The binder covered one face of a helix in a bacterial YCII-related domain-containing protein, along with parts of the neighbouring strands. This surface mixed small, mostly nonpolar residues with polar and charged ones. The binder itself was a helical miniprotein of 66 residues.

Target sequence: MNDSLPFYLVLAMRTPDFQPEAGVAHQAFLQDLIEQGLLELTGPFTDGSGGAYILRTTDIETATKIAHNDPLHITGSSTLTVHEWRAHRPRAGE

Starting design: SLAERERREDEELKKAYIKVTDAFLRQYPESKGIVDKIKALVKSPDYAENKDEVLELVMENLGIYN

Predicted starting complex, target first:
Amino acid sequence: MNDSLPFYLVLAMRTPDFQPEAGVAHQAFLQDLIEQGLLELTGPFTDGSGGAYILRTTDIETATKIAHNDPLHITGSSTLTVHEWRAHRPRAGE
Amino acid sequence: SLAERERREDEELKKAYIKVTDAFLRQYPESKGIVDKIKALVKSPDYAENKDEVLELVMENLGIYN
Repeated sequence: MNDSLPFYLVLAMRTPDFQPEAGVAHQAFLQDLIEQGLLELTGPFTDGSGGAYILRTTDIETATKIAHNDPLHITGSSTLTVHEWRAHRPRAGE
Repeated sequence: SLAERERREDEELKKAYIKVTDAFLRQYPESKGIVDKIKALVKSPDYAENKDEVLELVMENLGIYN
């Protein structure tokens, strides 16, 4: 599918200004990314400090533009950082 | 203005609620009851009075946290 594209890990760590409504808008934003085939993985951290998602894009500039459209970023609800990540899934015998 | 900005933000949030609950229903068809309840509240003329209830129902039932 998108195996040739790198992973771009987006960390979204909550600020004191976090707005729960931005979390709802963020989920709608993620649905748009799913429909575009750009979202590899997403989820909250269980301690409530924030969450992360992984984009499959061509470069960090594209990933950063996407992350900056995230309602969590726009509202200041979370501080977002974007990291190119050469991850792999370990398998026995490979 | 502030009132105009707040109205625009409310309309965008309503769209987000519909999109999110539709996606949730597609994944979990058994959730139709709670999804229908949320959507009715979002579409109601009384939405402004119910905004906190809608948010609470969504957070409690759909697990939206990021």

All structures and binding effects were computed predictions, not measurements.

In the starting model, the binder's first and third helices lay against the target helix between Pro20 and Asp32, while its C-terminal loop reached target Arg14, Thr42 and Pro44 in the strands. Each variant was made from, and compared with, the best design so far, called the reference.

## V20F/L55Y

Binder Val20, in the first helix, rested on target Gln27 and Ala28, and binder Leu55, in the third, on target Pro20 and Glu21. Versus the reference, V20F/L55Y was predicted to bind far worse. No reliable pose emerged. The aromatic rings may have been too bulky, but their effects could not be separated.

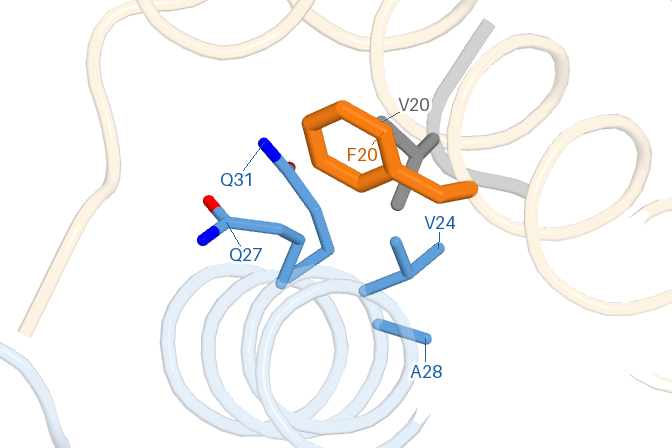
V20F is shown with the old side chain in gray, the new one in orange, and target Val24, Gln27, Ala28 and Gln31 in blue. Each close-up shows one of several predicted models, with close polar atoms joined by dashes; only those that persist from model to model count as bonds in the text.

## K19Y

Lys19, in the binder's first helix, touched target Ala28 and Gln31 and formed a salt bridge with Asp32. K19Y greatly weakened predicted binding. Tyrosine touched all three residues and hydrogen-bonded to Asp32, and the binder's loop gained contacts. These apparently could not replace a positive charge beside an acidic residue.

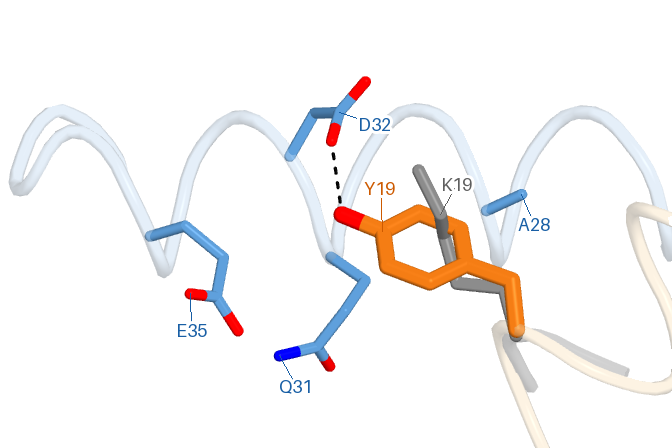
K19Y is shown with target Ala28, Gln31, Asp32 and Glu35.

## L55F

Binder Leu55, which lay on target Pro20 and Glu21, was next changed alone. The L55F variant was expected to bind much more poorly. The model could not place it with confidence, so no contacts explained the loss, although a rigid ring may fit here less well than leucine.

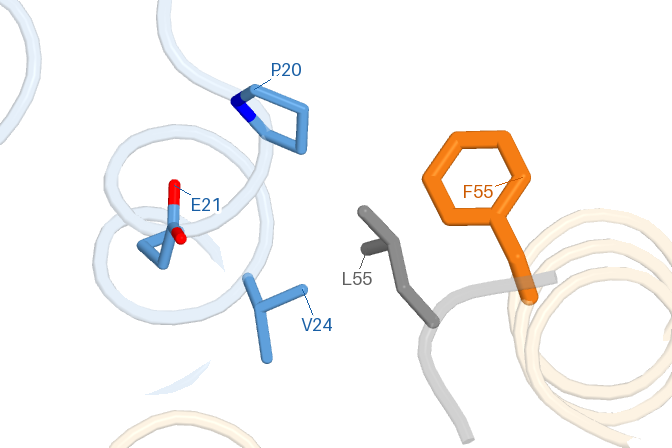
L55F is shown with target Pro20, Glu21 and Val24.

## I64V

Ile64, in the binder's terminal loop, contacted target Gly23 and Gln27. Carrying I64V, the binder formed a stronger modelled interaction, and this variant became the reference. Val64 made a backbone hydrogen bond to target Gln27, which binder Tyr65 now also touched. Binder Asn66 gained contact with target Gly51 and a hydrogen bond to the Gly43 backbone. Removing one carbon probably let the loop settle closer.

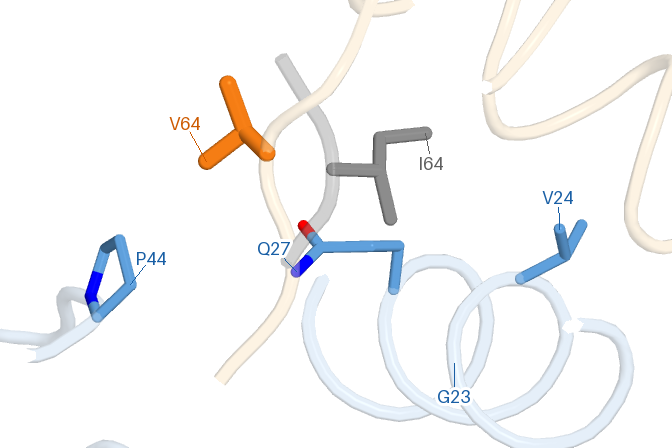
I64V is shown with target Gly23, Val24, Gln27 and Pro44.

## V58F

Val58, in the binder's third helix, only grazed target Val24. Versus the reference, V58F was predicted to bind better, and it was carried forward. Phenylalanine packed against Val24, suggesting that it filled a hydrophobic gap that valine could not span. Binder Lys19 also gained a salt bridge to target Glu35, and binder Asn66 a backbone hydrogen bond to target Arg14.

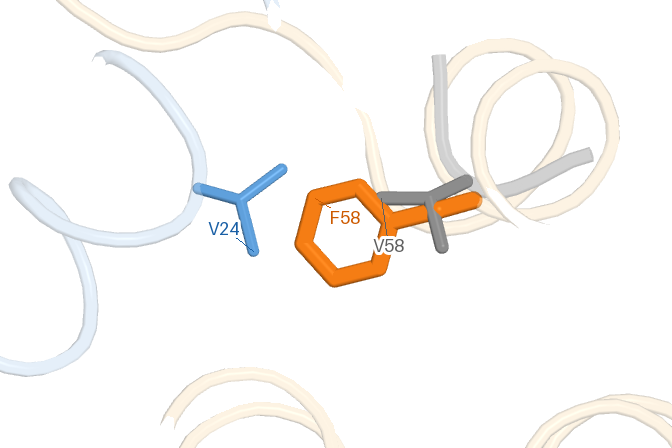
V58F is shown with target Val24.

## L13H

Leu13, in the binder's first helix, covered target Glu21 and Val24. L13H sharply weakened computed binding. Histidine kept only the Glu21 contact, and binder Asn66 lost its backbone bond to target Arg14. The polar ring was probably a poor substitute for leucine beside the nonpolar Val24.

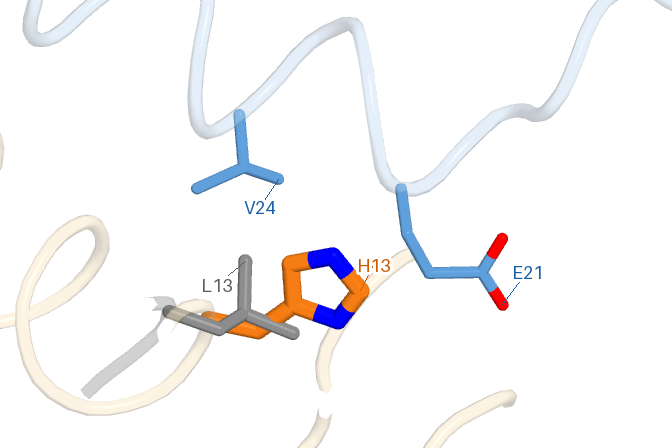
L13H is shown with target Glu21 and Val24.

## K19Q

Binder Lys19 now lay along target Ala28, Gln31 and Asp32, with salt bridges to Asp32 and Glu35. The K19Q variant was expected to bind worse. Glutamine still touched Ala28 and Gln31, and hydrogen-bonded to Asp32 and the Ala28 backbone. As with tyrosine, neutral hydrogen bonds seemed unable to make up for the missing charge.

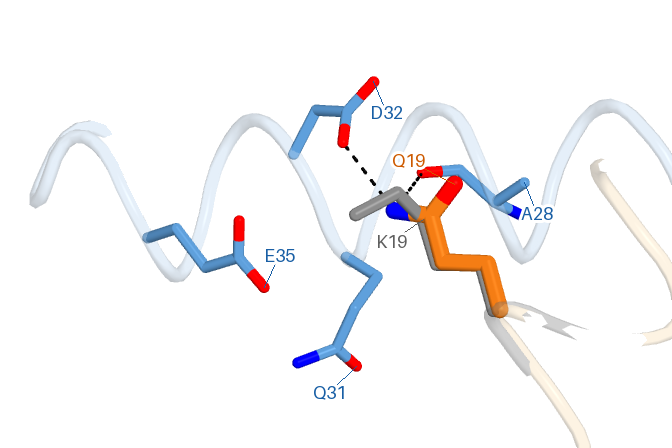
K19Q is shown with target Ala28, Gln31, Asp32 and Glu35.

## V20Q

Binder Val20 sat against target Gln27 and Ala28. With V20Q, the modelled interaction was far weaker than that of the reference. Glutamine retained both contacts and added a hydrogen bond to the Ala28 backbone, but binder Lys19 lost its contact with target Gln31 and its salt bridge to Glu35. The longer, polar side chain may have displaced its neighbour.

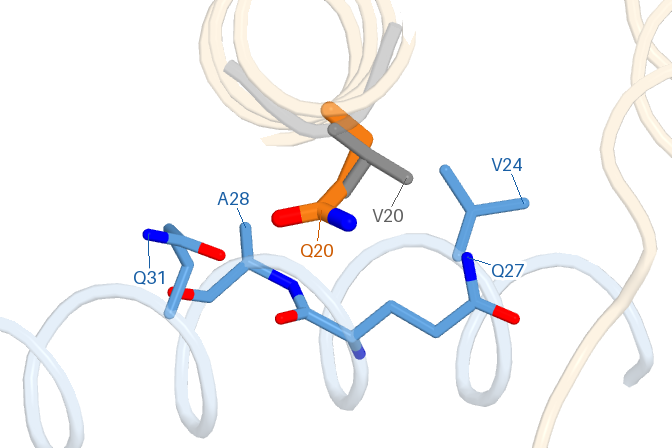
V20Q is shown with target Val24, Gln27, Ala28 and Gln31.

## L55F alongside Phe58 and Val64

Binder Leu55, still on target Pro20 and Glu21, was again replaced by phenylalanine. Versus the updated reference, L55F was predicted to bind far worse. This time a pose was obtained, in which the ring touched target Pro20 and Val24 but left Glu21. A new salt bridge from binder Arg26 to target Glu35 did not compensate. All the variants at this position were consistent with a poor fit for aromatic rings.

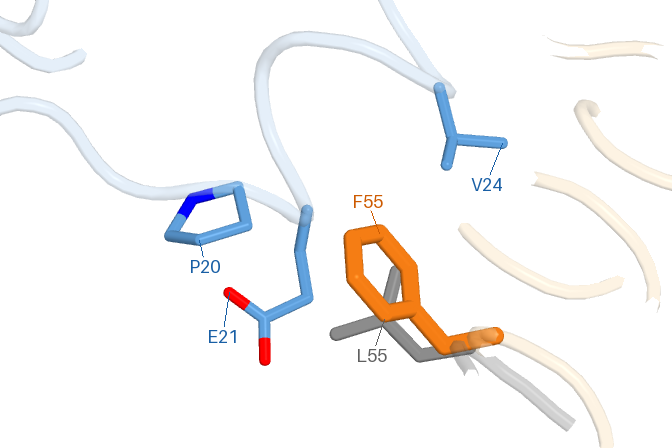
L55F is shown in this background with target Pro20, Glu21 and Val24.

## R26Q

Arg26, in the binder's first helix, made only marginal contact with target Gln31. R26Q had essentially no effect on predicted binding and was not kept. Glutamine made no persistent contact with the target, suggesting that this position was peripheral.

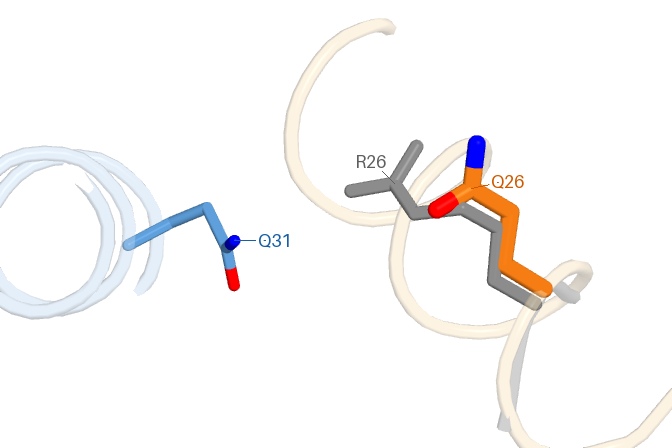
R26Q is shown with target Gln31.

## F58V/Y65N

Binder Phe58 covered target Val24. In the loop, binder Tyr65 touched target Phe18, Gly23 and Gln27, hydrogen-bonded to the Pro20 backbone, and bonded through its own backbone to Arg14. The F58V/Y65N variant was expected to bind far worse.

Val58 scarcely reached target Val24, while Asn65 touched target Pro44 and made a backbone bond to Gln27. Despite new packing by binder Met59 and Val64, the Lys19 bridge to target Glu35 and the Asn66 contacts with target Gly43 disappeared. Undoing V58F presumably contributed, but the share due to Y65N was not isolated.

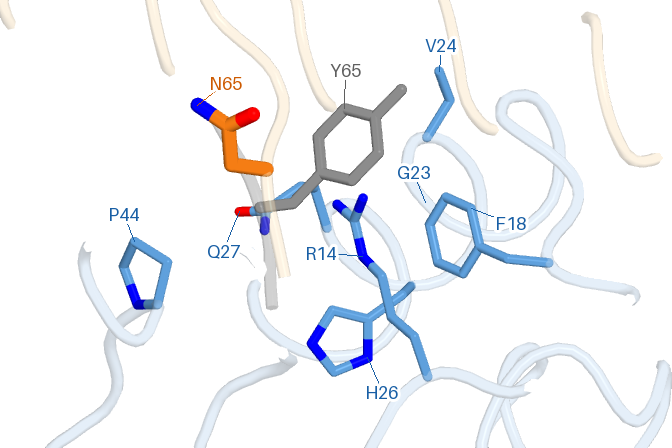
Y65N is shown with target residues including Arg14, Phe18, Gly23, Gln27 and Pro44.

## A16S

Ala16, in the binder's first helix, lay against target Val24. Carrying A16S, the binder formed a modelled interaction that roughly matched the reference, and alanine was retained. Serine preserved the contact, probably because it was nearly as small.

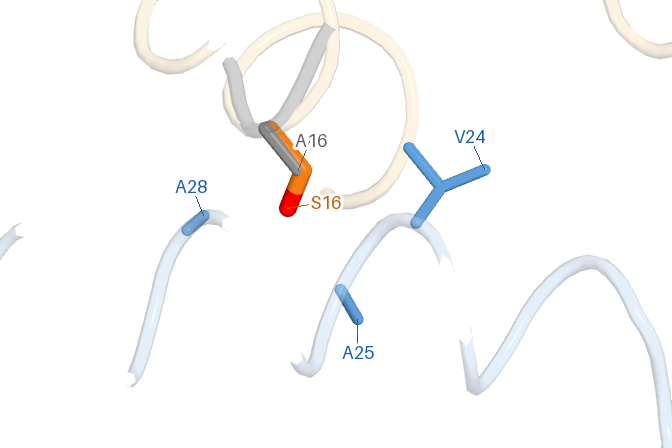
A16S is shown with target Val24, Ala25 and Ala28.

## A16W

The same binder alanine, on target Val24, was then changed to tryptophan. Versus the reference, A16W was predicted to bind much worse. The indole lay on target Ala25 and Ala28 instead. Binder Lys19 lost its interactions with target Ala28 and Glu35, and binder Asn66 its packing against target Gly43. The ring was probably too large for the space between the helices.

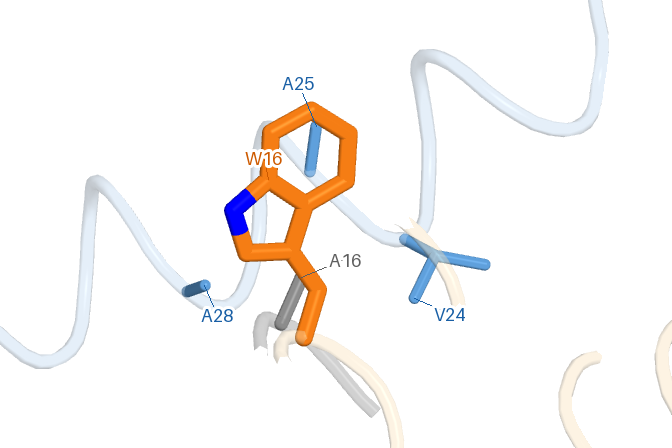
A16W is shown with target Val24, Ala25 and Ala28.

## V64S/Y65P

In the reference, binder Val64 rested on target Pro44, while binder Tyr65 touched target Phe18, Gly23 and Gln27 and hydrogen-bonded to Arg14 and Pro20. V64S/Y65P improved predicted binding, and both edits were kept.

Ser64 only brushed target Arg14, Gln27 and Pro44. Pro65 retained the backbone bond to target Arg14 and the packing against Gly23 and Gln27. These sparser contacts did not explain the gain. Proline may have stiffened the loop in a suitable shape, but neither edit was tested alone.

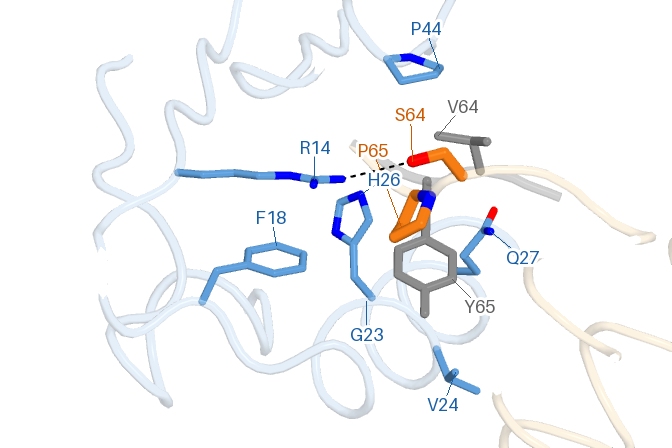
V64S/Y65P is shown with target residues including Arg14, Phe18, Gly23, Gln27 and Pro44.

## F58V/M59E

In the binder's third helix, Phe58 contacted target Val24 and Met59 contacted target Pro20. The F58V/M59E variant was expected to bind worse. Val58 made no lasting contact, Glu59 hardly reached target Pro20, and binder Lys19 lost its packing against target Asp32 and its bridge to Glu35. Reduced hydrophobic contact was a likely cause, although it could not be apportioned between the edits.

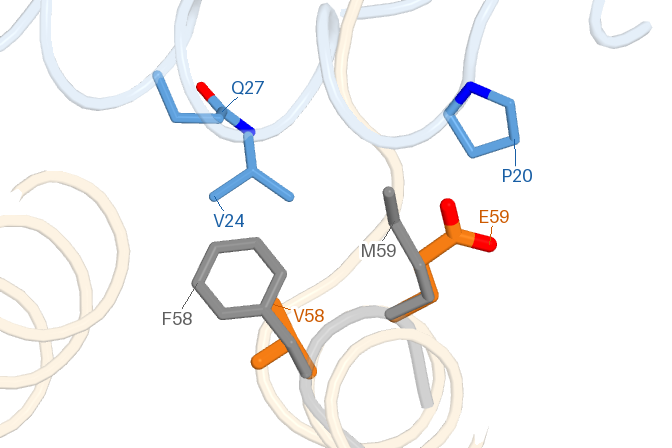
F58V/M59E is shown with target Pro20, Val24 and Gln27.

## A16R

Binder Ala16 still sat against target Val24. With A16R, the computed interaction was far weaker than that of the reference. Like tryptophan, arginine shifted onto target Ala25 and Ala28, and binder Lys19 lost its packing against target Asp32. Since serine had been tolerated, size was the likeliest explanation.

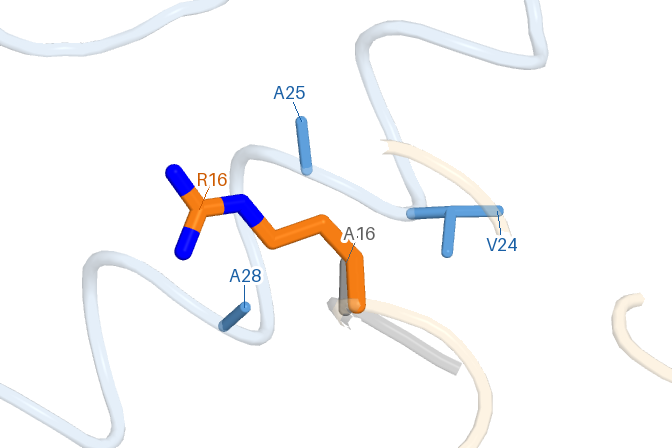
A16R is shown with target Val24, Ala25 and Ala28.

## The resulting interface

The best design carried V58F/I64S/Y65P relative to the start. It was predicted to bind far better than the starting design, with a confidently modelled interface.

Final design: SLAERERREDEELKKAYIKVTDAFLRQYPESKGIVDKIKALVKSPDYAENKDEVLELFMENLGSPN

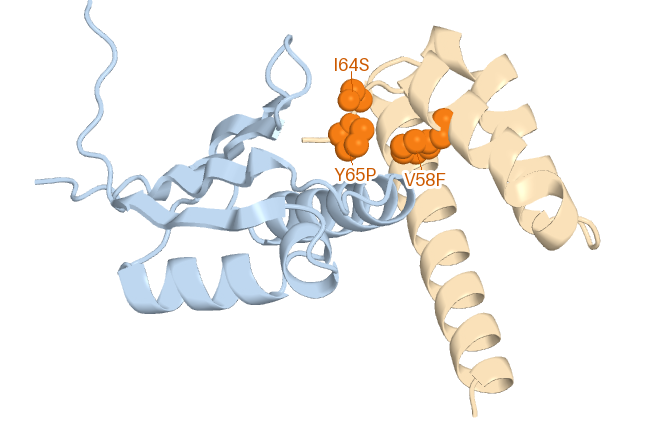
The final complex is shown with the target in pale blue, the binder in pale orange, and the side chains changed by V58F/I64S/Y65P as orange spheres.

The predictions favored nonpolar cover around target Pro20 and Val24, supplied by binder Leu13, Ala16, Tyr17, Leu55, Phe58 and Met59. Size mattered by position: an aromatic ring suited binder position 58, leucine suited 13 and 55, and a small side chain suited 16. Further along the helix, they favored a compact valine at binder position 20 and a positive lysine at 19, facing target Asp32 and Glu35.

In the binder's loop, the preferred combination was Ser64 with Pro65, which kept the backbone bond to target Arg14. Binder Asn66 hydrogen-bonded to target His26, Thr42 and Gly43, although its importance was never tested by an edit. The predictions argued against bulk at binder position 16, aromatic rings at 55, histidine at 13, glutamine at 20 and loss of the charge at 19, even where a replacement added hydrogen bonds.